# Reading a nanobody interface on an OmpA-like protein

The starting design is a nanobody modelled against a helix and nearby loops of an OmpA-like domain-containing protein from Pseudobdellovibrionaceae.

Target, possibly one domain of the protein: MKMFTPVLVALAFAVSAHAWTTTQDAADRLGASQVKEVSFDKNSDKLSDAQKAEIRMAIQEAAQKGKIDEVKVLAWSDKEYPSENGKQTKAEVGLAKNRIKYLKSFLKEELKVKSIDTHNMAERPNSLEKMFNTSDAKVKNTTEASGAAPTAGNTGLFDLKAQASKGVVMVFLKR

Starting nanobody: EVQLVESGGGLVQAGGSLRLSCVASGITIEDSMLAWYRQPPGNERDWVATILGKSISYADSVKGRFTVSRDNAKNTLYLQMNSLEPEDTATYYCWDNFDDIWGQGTLVTVSS

Here is the predicted structure of the unmutated complex.
């Protein structure tokens, strides 16, 4: 009879209690110091004052650890990240673009962030972006691989959560 | 050119108070993310407080005793230090995160 061991189970459970979100995993793989995910109402490109305060706090928390190098902004339409051959409508791509514009304006004009990189999650990287491993291609591919950008065709019974109508702000420190 | 100049350091007895100033030039402090750090003798530099817009955050070790404020007309950041303890002895620096500019520091010595 093997005594494996409430202690081993308790240690594994304690470690598991700090499980990462898919967005946090994507941020970690990209080397971000802090990350904040915010939700948009359908057809809206605005955030509440509470959500803006959460972004501000993420910036301040990162700044405790070092000089902020850049901030990356990701935004979705009201649809999931497109599959390899999928396309979203001009209206859906435009909604994600407007969400990026809102977040960039907030970061630049209210928070005075100087370097902002943007990623429209209503579009996949094109072949040239993939070939040259552009920043946009790297961000989108890493976010998808982490499970933070599941595609519309990946909506099986086990993946029922909405993975759209959101923005992600990632904060990077100067090395 | 951005410059930060700290002043107001000195010798104070435990339980006392002191106000540090950081005068900025080349930036508008209201538009900057500014921080106070301190370096105790023989130790690494520690974060004390950060101000960004209207939001201020403090290290747990100074919360309730230290207060950050600024005077936009004088382009000056302040650190009000109350209930000082010997472990608060350090050289205090202000830092502009966005430009990565440090002041020269001002020494605070808290005697028992």
């Amino acid at each position: 009879m093997k005594m494996f061991t409430p202690v081993l189970v308790a240690l594994a459970f304690a470690v598991s209690a700090h499980a990462w979100t898919t967005t946090q995993d994507a941020a970690d793989r990209l080397g971000a110091s802090q990350v904040k995910e915010v939700s948009f109402d359908k057809n809206s490109d605005k955030l509440s004052d509470a959500q803006k305060a959460e972004i501000r706090m993420a910036i301040q928390e990162a700044a405790q650890k070092g000089k902020i190098d850049e901030v990356k902004v990701l935004a979705w339409s009201d649809k999931e990240y497109p599959s390899e051959n999928g396309k979203q409508t001009k209206a859906e791509v435009g909604l994600a673009k407007n969400r990026i514009k809102y977040l960039k304006s907030f970061l630049k004009e209210e928070l005075k962030v100087k370097s902002i990189d943007t990623h429209n999650m209503a579009e996949r990287p094109n072949s040239l972006e993939k070939m040259f491993n552009t920043s946009d291609a790297k961000v989108k591919n890493t976010t998808e691989a982490s499970g933070a950008a599941p595609t519309a065709g990946n909506t099986g019974l086990f993946d029922l959560k909405a993975q759209a109508s959101k923005g992600v702000v990632m904060v990077f420190l100067k090395r | 050119e951005v410059q930060l100049v700290e002043s107001g350091g000195g010798l104070v007895q435990a339980g006392g108070s002191l106000r540090l100033s950081c005068v900025a030039s080349g930036i508008t402090i209201e538009d900057s993310m500014l921080a106070w750090y301190r370096q105790p003798p023989g130790n690494e530099r520690d974060w004390v407080a950060t101000i960004l817009g209207k939001s201020i955050s403090y290290a747990d070790s100074v919360k309730g005793r230290f207060t950050v404020s600024r005077d936009n007309a004088k382009n000056t950041l302040y650190l009000q230090m109350n209930s000082l303890e010997p472990e608060d002895t350090a050289t205090y620096y202000c830092w502009d995160n966005f430009d990565d500019i440090w002041g020269q520091g001002t020494l605070v010595t808290v005697s028992s």

Numbering is sequential along each chain, with no antibody scheme. The binder's Met33, Tyr37, Trp47, Leu52 and Ser55 lie along the target helix spanning Arg56 to Gln64. Its CDR3 meets the target loops carrying Gly66 to Ile68 and Lys112 to Lys114, while its Asp31 pairs with target Lys112.

Every structure and effect described here is computed, and none is measured. Each round alters the current lead, the best design so far.

## Round 1

Problem: What follows from Leu52→Asn in CDR2 together with Asp100→Glu in CDR3?

Solution: Predicted affinity decreases sharply, and no reliable pose emerges. In the lead, Leu52 rests on target Ile59 and Gln60, and Asp100 on target Lys67. Polar asparagine probably suits Ile59 poorly, but the longer glutamate may share the blame.

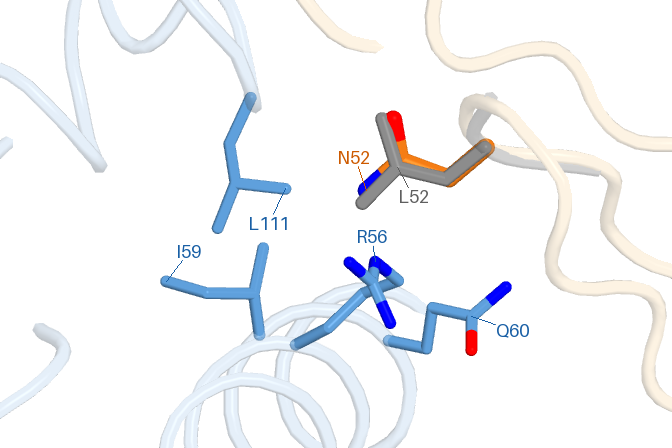
Leu52→Asn laid onto the earlier pose near target Arg56, Ile59, Gln60 and Leu111, with the old side chain gray, the new one orange and target residues blue. The close-ups each come from a single predicted structure, whose polar contacts are dashed; the text counts only contacts that most of the models share.

## Round 2

Problem: How does Thr50→Arg in CDR2 fare?

Solution: It is predicted to be severely damaging. Thr50 only grazes target Gln60, yet with arginine the model cannot place the binder confidently. There may be no room for a long, charged side chain beside the helix.

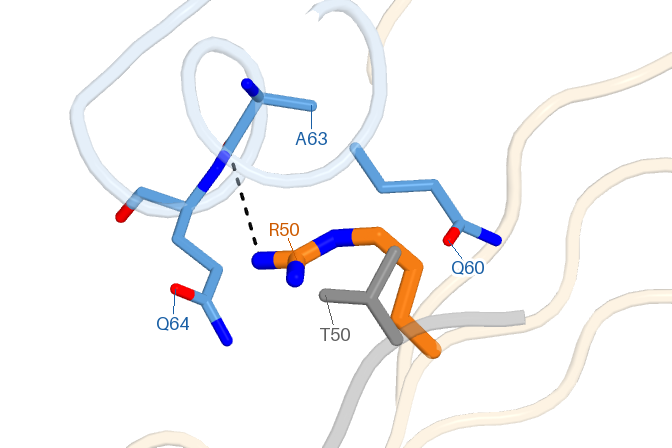
Thr50→Arg beside target Gln60, Ala63 and Gln64.

## Round 3

Problem: Does Ile56→Thr in CDR2 matter?

Solution: The change is predicted to be tolerated, and the lead stays as it is. Both side chains merely brush target Gln60, so the interface seems to make little use of isoleucine's hydrophobic surface.

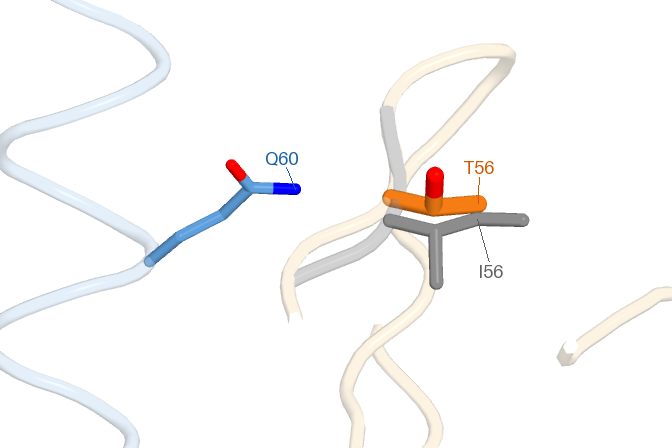
Ile56→Thr near target Gln60.

## Round 4

Problem: What do Asn97→Ile and Phe98→Tyr do together in CDR3?

Solution: The variant is expected to be a far weaker binder, and its placement is uncertain. Asn97 hydrogen-bonds to the backbone of target Gly66 and Ile68, which an isoleucine side chain cannot do. Phe98 lies against target Lys112 and Lys114, and the effect of adding a hydroxyl there cannot be separated.

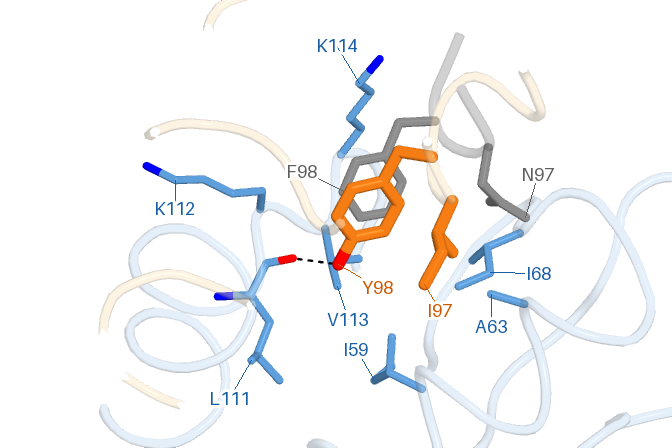
Asn97→Ile and Phe98→Tyr among target Ile59, Ala63, Ile68 and Leu111 to Lys114.

## Round 5

Problem: What comes of Ser57→Thr in CDR2?

Solution: Predicted affinity increases, and the variant becomes the current lead. Serine hardly reaches target Gln60, whereas threonine packs against target Met57, plausibly through its extra methyl group. The binder's Met33 also gains contact with target Gln60.

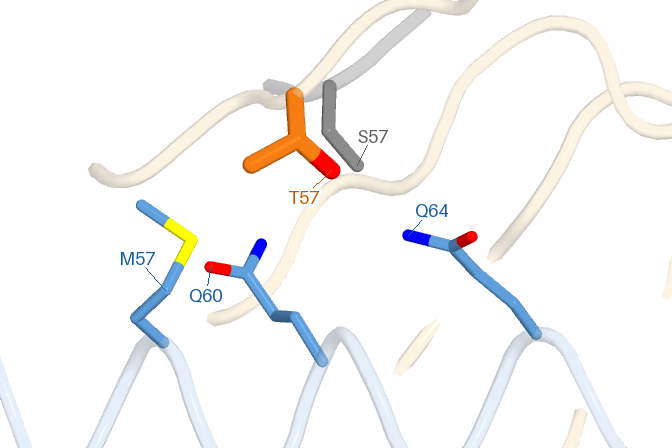
Ser57→Thr near target Met57, Gln60 and Gln64.

## Round 6

Problem: How does the lead respond to Ile56→Val in CDR2 with Asp100→Gln in CDR3?

Solution: It is predicted to bind much more weakly, with no dependable pose. Ile56 is peripheral and accepts threonine, so suspicion falls on Asp100, whose negative charge sits beside target Lys67. Neither change is tested alone, so this remains an inference.

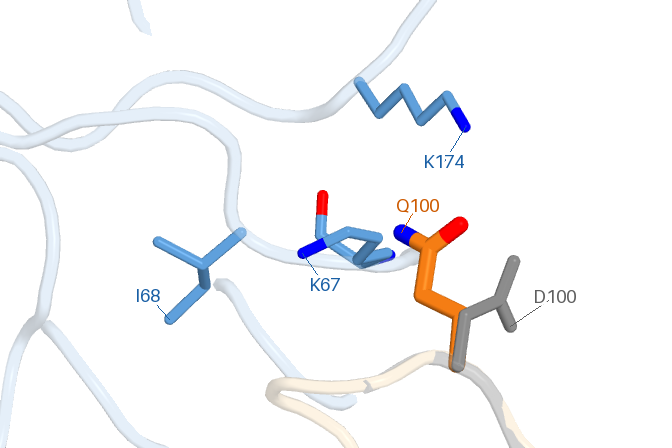
Asp100→Gln laid onto the earlier pose near target Lys67, Ile68 and Lys174.

## Round 7

Problem: What is the effect of Ser55→Gln plus Thr57→His in CDR2?

Solution: The pair is predicted to be highly damaging, leaving the binding position unresolved. Ser55 touches target Arg56 and hydrogen-bonds to target Gln60, while Thr57 meets target Met57. Either larger replacement could crowd the helix.

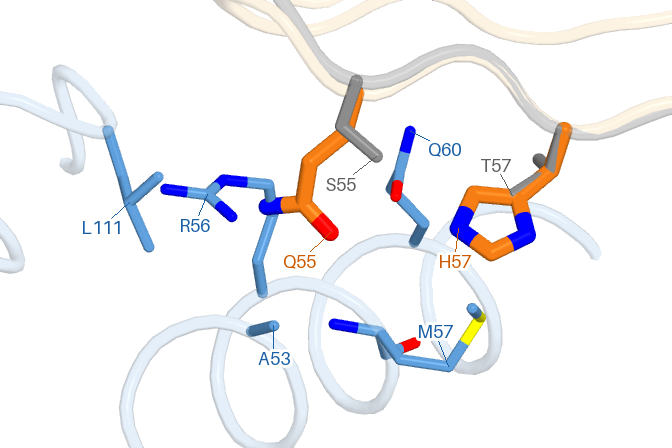
Ser55→Gln and Thr57→His laid onto the earlier pose near target Arg56, Met57 and Gln60.

## Round 8

Problem: What happens with Asp31→Val in CDR1?

Solution: Predicted affinity decreases. Valine still touches target Lys112 but cannot form aspartate's salt bridge, the likely cause. The binder's Met33 also loses target Gln60, and new CDR3 contacts with target Lys67 and Ile68 do not compensate.

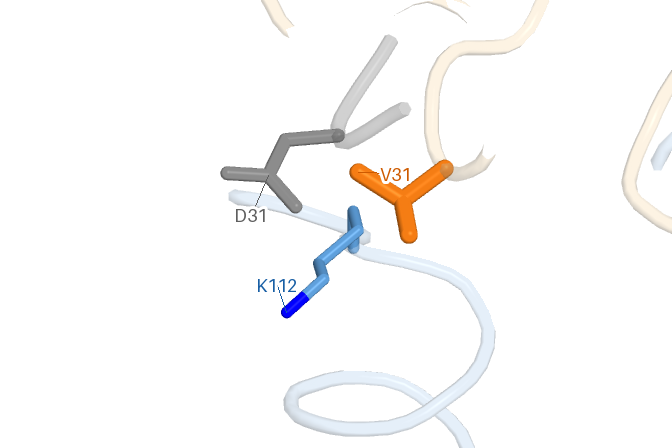
Asp31→Val beside target Lys112.

## Round 9

Problem: How does Asn97→Leu in CDR3 fare alone?

Solution: A much weaker binder is expected, with no trustworthy pose. Leucine is close to asparagine in size but lacks its amide. The hydrogen bonds to the backbone of target Gly66 and Ile68 therefore look central to holding CDR3 in place.

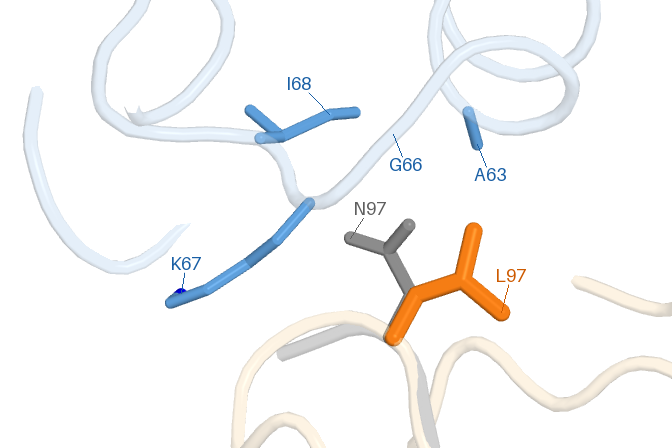
Asn97→Leu laid onto the earlier pose near target Gly66, Lys67 and Ile68.

## Round 10

Problem: What does Asp99→Asn in CDR3 do?

Solution: It is predicted to be tolerated, though it is not carried forward. The lead's salt bridge from Asp99 to target Lys114 disappears, as does the contact of binder Met33 with target Gln60. Asparagine finds no lasting partner, so this charge pair appears dispensable.

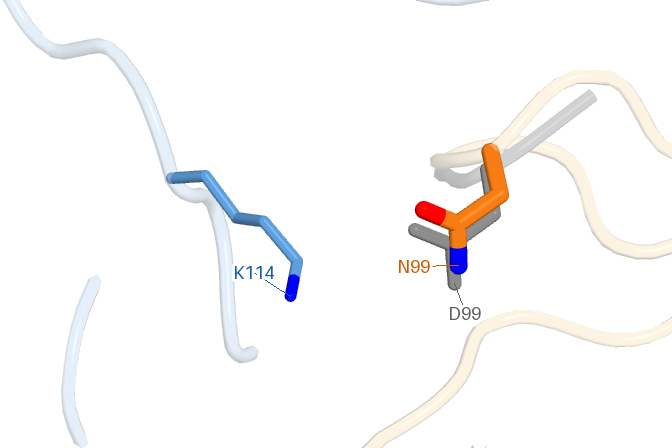
Asp99→Asn near target Lys114.

## Round 11

Problem: What results from Trp95→Leu in CDR3?

Solution: Predicted affinity falls steeply, and the model finds no convincing arrangement. Tryptophan's broad ring covers target Gly66 and Lys67. Glycine leaves the backbone open to a flat partner, a role the smaller, branched leucine probably cannot fill.

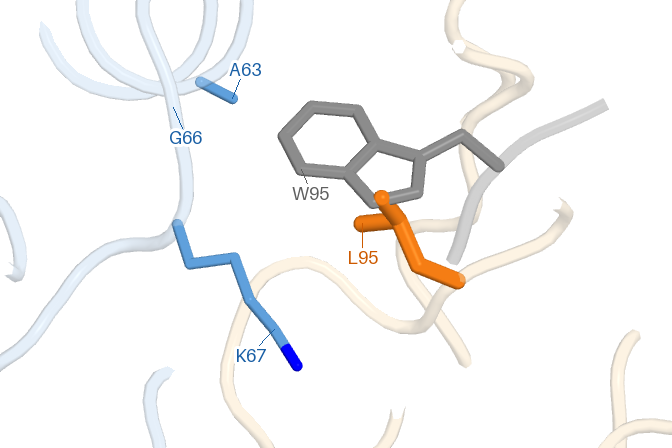
Trp95→Leu near target Ala63, Gly66 and Lys67.

## Round 12

Problem: How do Asp31→Asn in CDR1 and Asn97→Arg in CDR3 act together?

Solution: The variant is predicted to bind far more weakly and cannot be placed reliably. One change removes the charge that pairs with target Lys112. The other replaces the backbone-binding amide with a long positive side chain near target Lys67. Both could contribute.

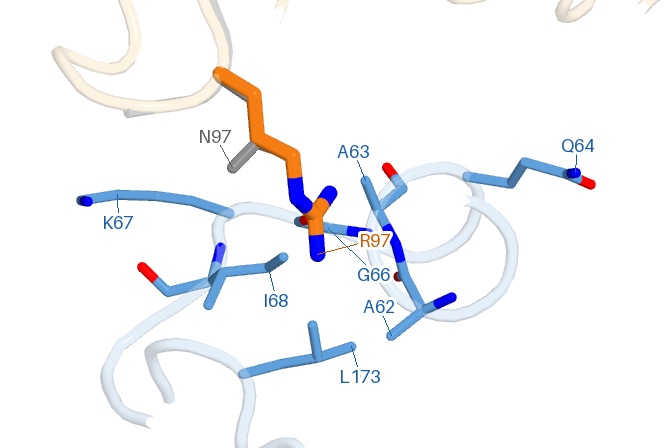
Asn97→Arg laid onto the earlier pose near target Ala63, Gly66, Lys67 and Ile68.

## Round 13

Problem: What follows from Ile51→Gln in CDR2 with Asp99→Glu in CDR3?

Solution: The pair is predicted to be advantageous, and both changes enter the current lead. Ile51 skims target Gln60 and Asp99 pairs with target Lys114, but neither replacement holds a consistent contact. Binder Met33 also loses target Ile68, and Ser55 loses its hydrogen bonds to target Gln60. The contacts do not explain the gain, and neither change can be credited alone.

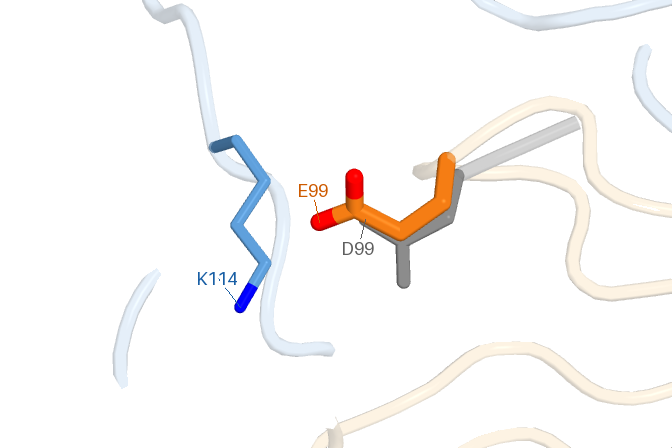
Asp99→Glu near target Lys114.

## Round 14

Problem: What do Ser55→Arg in CDR2 and Phe98→Leu in CDR3 bring?

Solution: Predicted affinity decreases greatly. Arg55 keeps serine's contact with target Arg56 but brings like charges together. Leu98 retains the backbone hydrogen bond to target Lys67 and contact with Lys112 and Lys114, yet loses Val113. Binder Met33 trades target Ala63 for Ile68. Repulsion and reduced packing are both plausible causes.

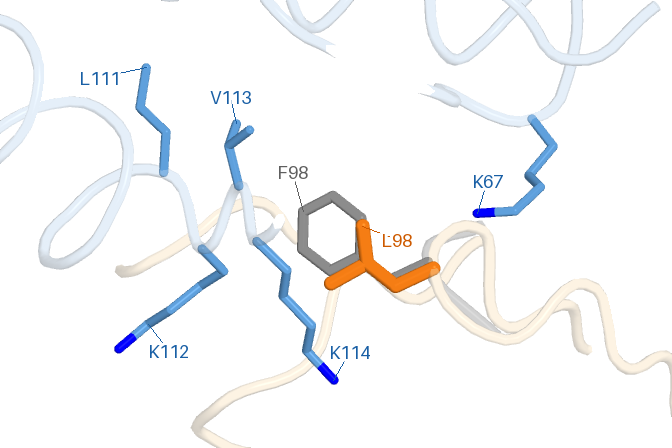
Phe98→Leu near target Lys67 and Leu111 to Lys114.

## Round 15

Problem: How does Glu30→Asp in CDR1 fare alongside Asn97→Asp in CDR3?

Solution: The combination is predicted to be very damaging, and no credible pose remains. Glu30 has only marginal contact with target Lys112, making Asn97 the likelier source. Aspartate keeps its shape but cannot donate side-chain hydrogen bonds to the target backbone at Gly66 and Ile68.

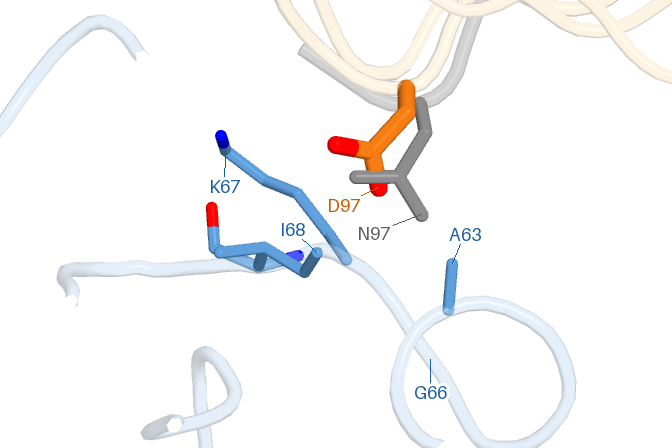
Asn97→Asp laid onto the earlier pose near target Gly66, Lys67 and Ile68.

## Round 16

Problem: What is the effect of Phe98→Trp in CDR3?

Solution: The variant is predicted to bind more tightly and becomes the current lead. Tryptophan keeps phenylalanine's packing on target Lys112, Val113 and Lys114 and its backbone hydrogen bond to Lys67. It also reaches target Ile59 and Ile68 and hydrogen-bonds to the Leu111 backbone, presumably through its ring NH. The larger ring seems to fill this hydrophobic recess better. In CDR2, Thr50 and Ser55 gain backbone hydrogen bonds to target Gln60, and Leu52 reaches target Arg56.

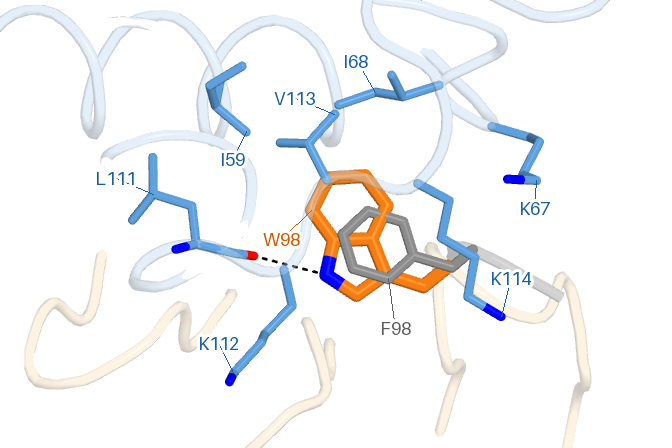
Phe98→Trp among target Ile59, Lys67, Ile68 and Leu111 to Lys114.

## What this target wants

The best design overall carries Ile51→Gln, Ser57→Thr, Phe98→Trp and Asp99→Glu. It is expected to be a far stronger binder than the starting design, and its interface is modelled with confidence.

Final nanobody: EVQLVESGGGLVQAGGSLRLSCVASGITIEDSMLAWYRQPPGNERDWVATQLGKSITYADSVKGRFTVSRDNAKNTLYLQMNSLEPEDTATYYCWDNWEDIWGQGTLVTVSS

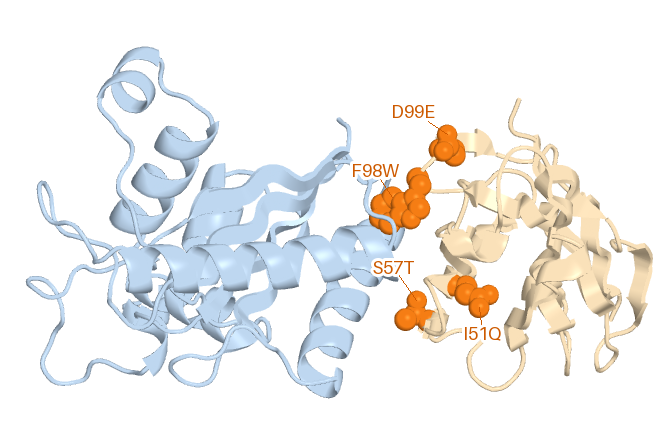
The final complex, with the target pale blue, the binder pale orange and side chains that differ from the start as orange spheres.

In CDR3, the predictions favor Trp95 over target Gly66 and Lys67, the Asn97 amide against that loop's backbone, and Trp98 reaching target Ile59 and Ile68. Along the target helix, they favor compact Thr50, Ser55 and Thr57, with the binder's Met33 and Leu52 providing hydrophobic packing and its framework Tyr37 and Trp47 meeting target Gln64.

Acidic side chains suit the target's lysines, though unequally. The evidence is clearest for Asp31 against target Lys112. Asp100, which pairs with target Lys174 in the final model, looks worth keeping but is never changed alone. Glu99 reaches target Lys114 in that model, although an earlier lead tolerates losing this charge.

The predictions argue against replacing the binder's Asn97, shrinking Trp95, making position 31 hydrophobic or putting arginine at 50. Less certainly, because the changes come in pairs, they also discourage a polar residue at 52, a long or positive one at 55 and a smaller one at 98.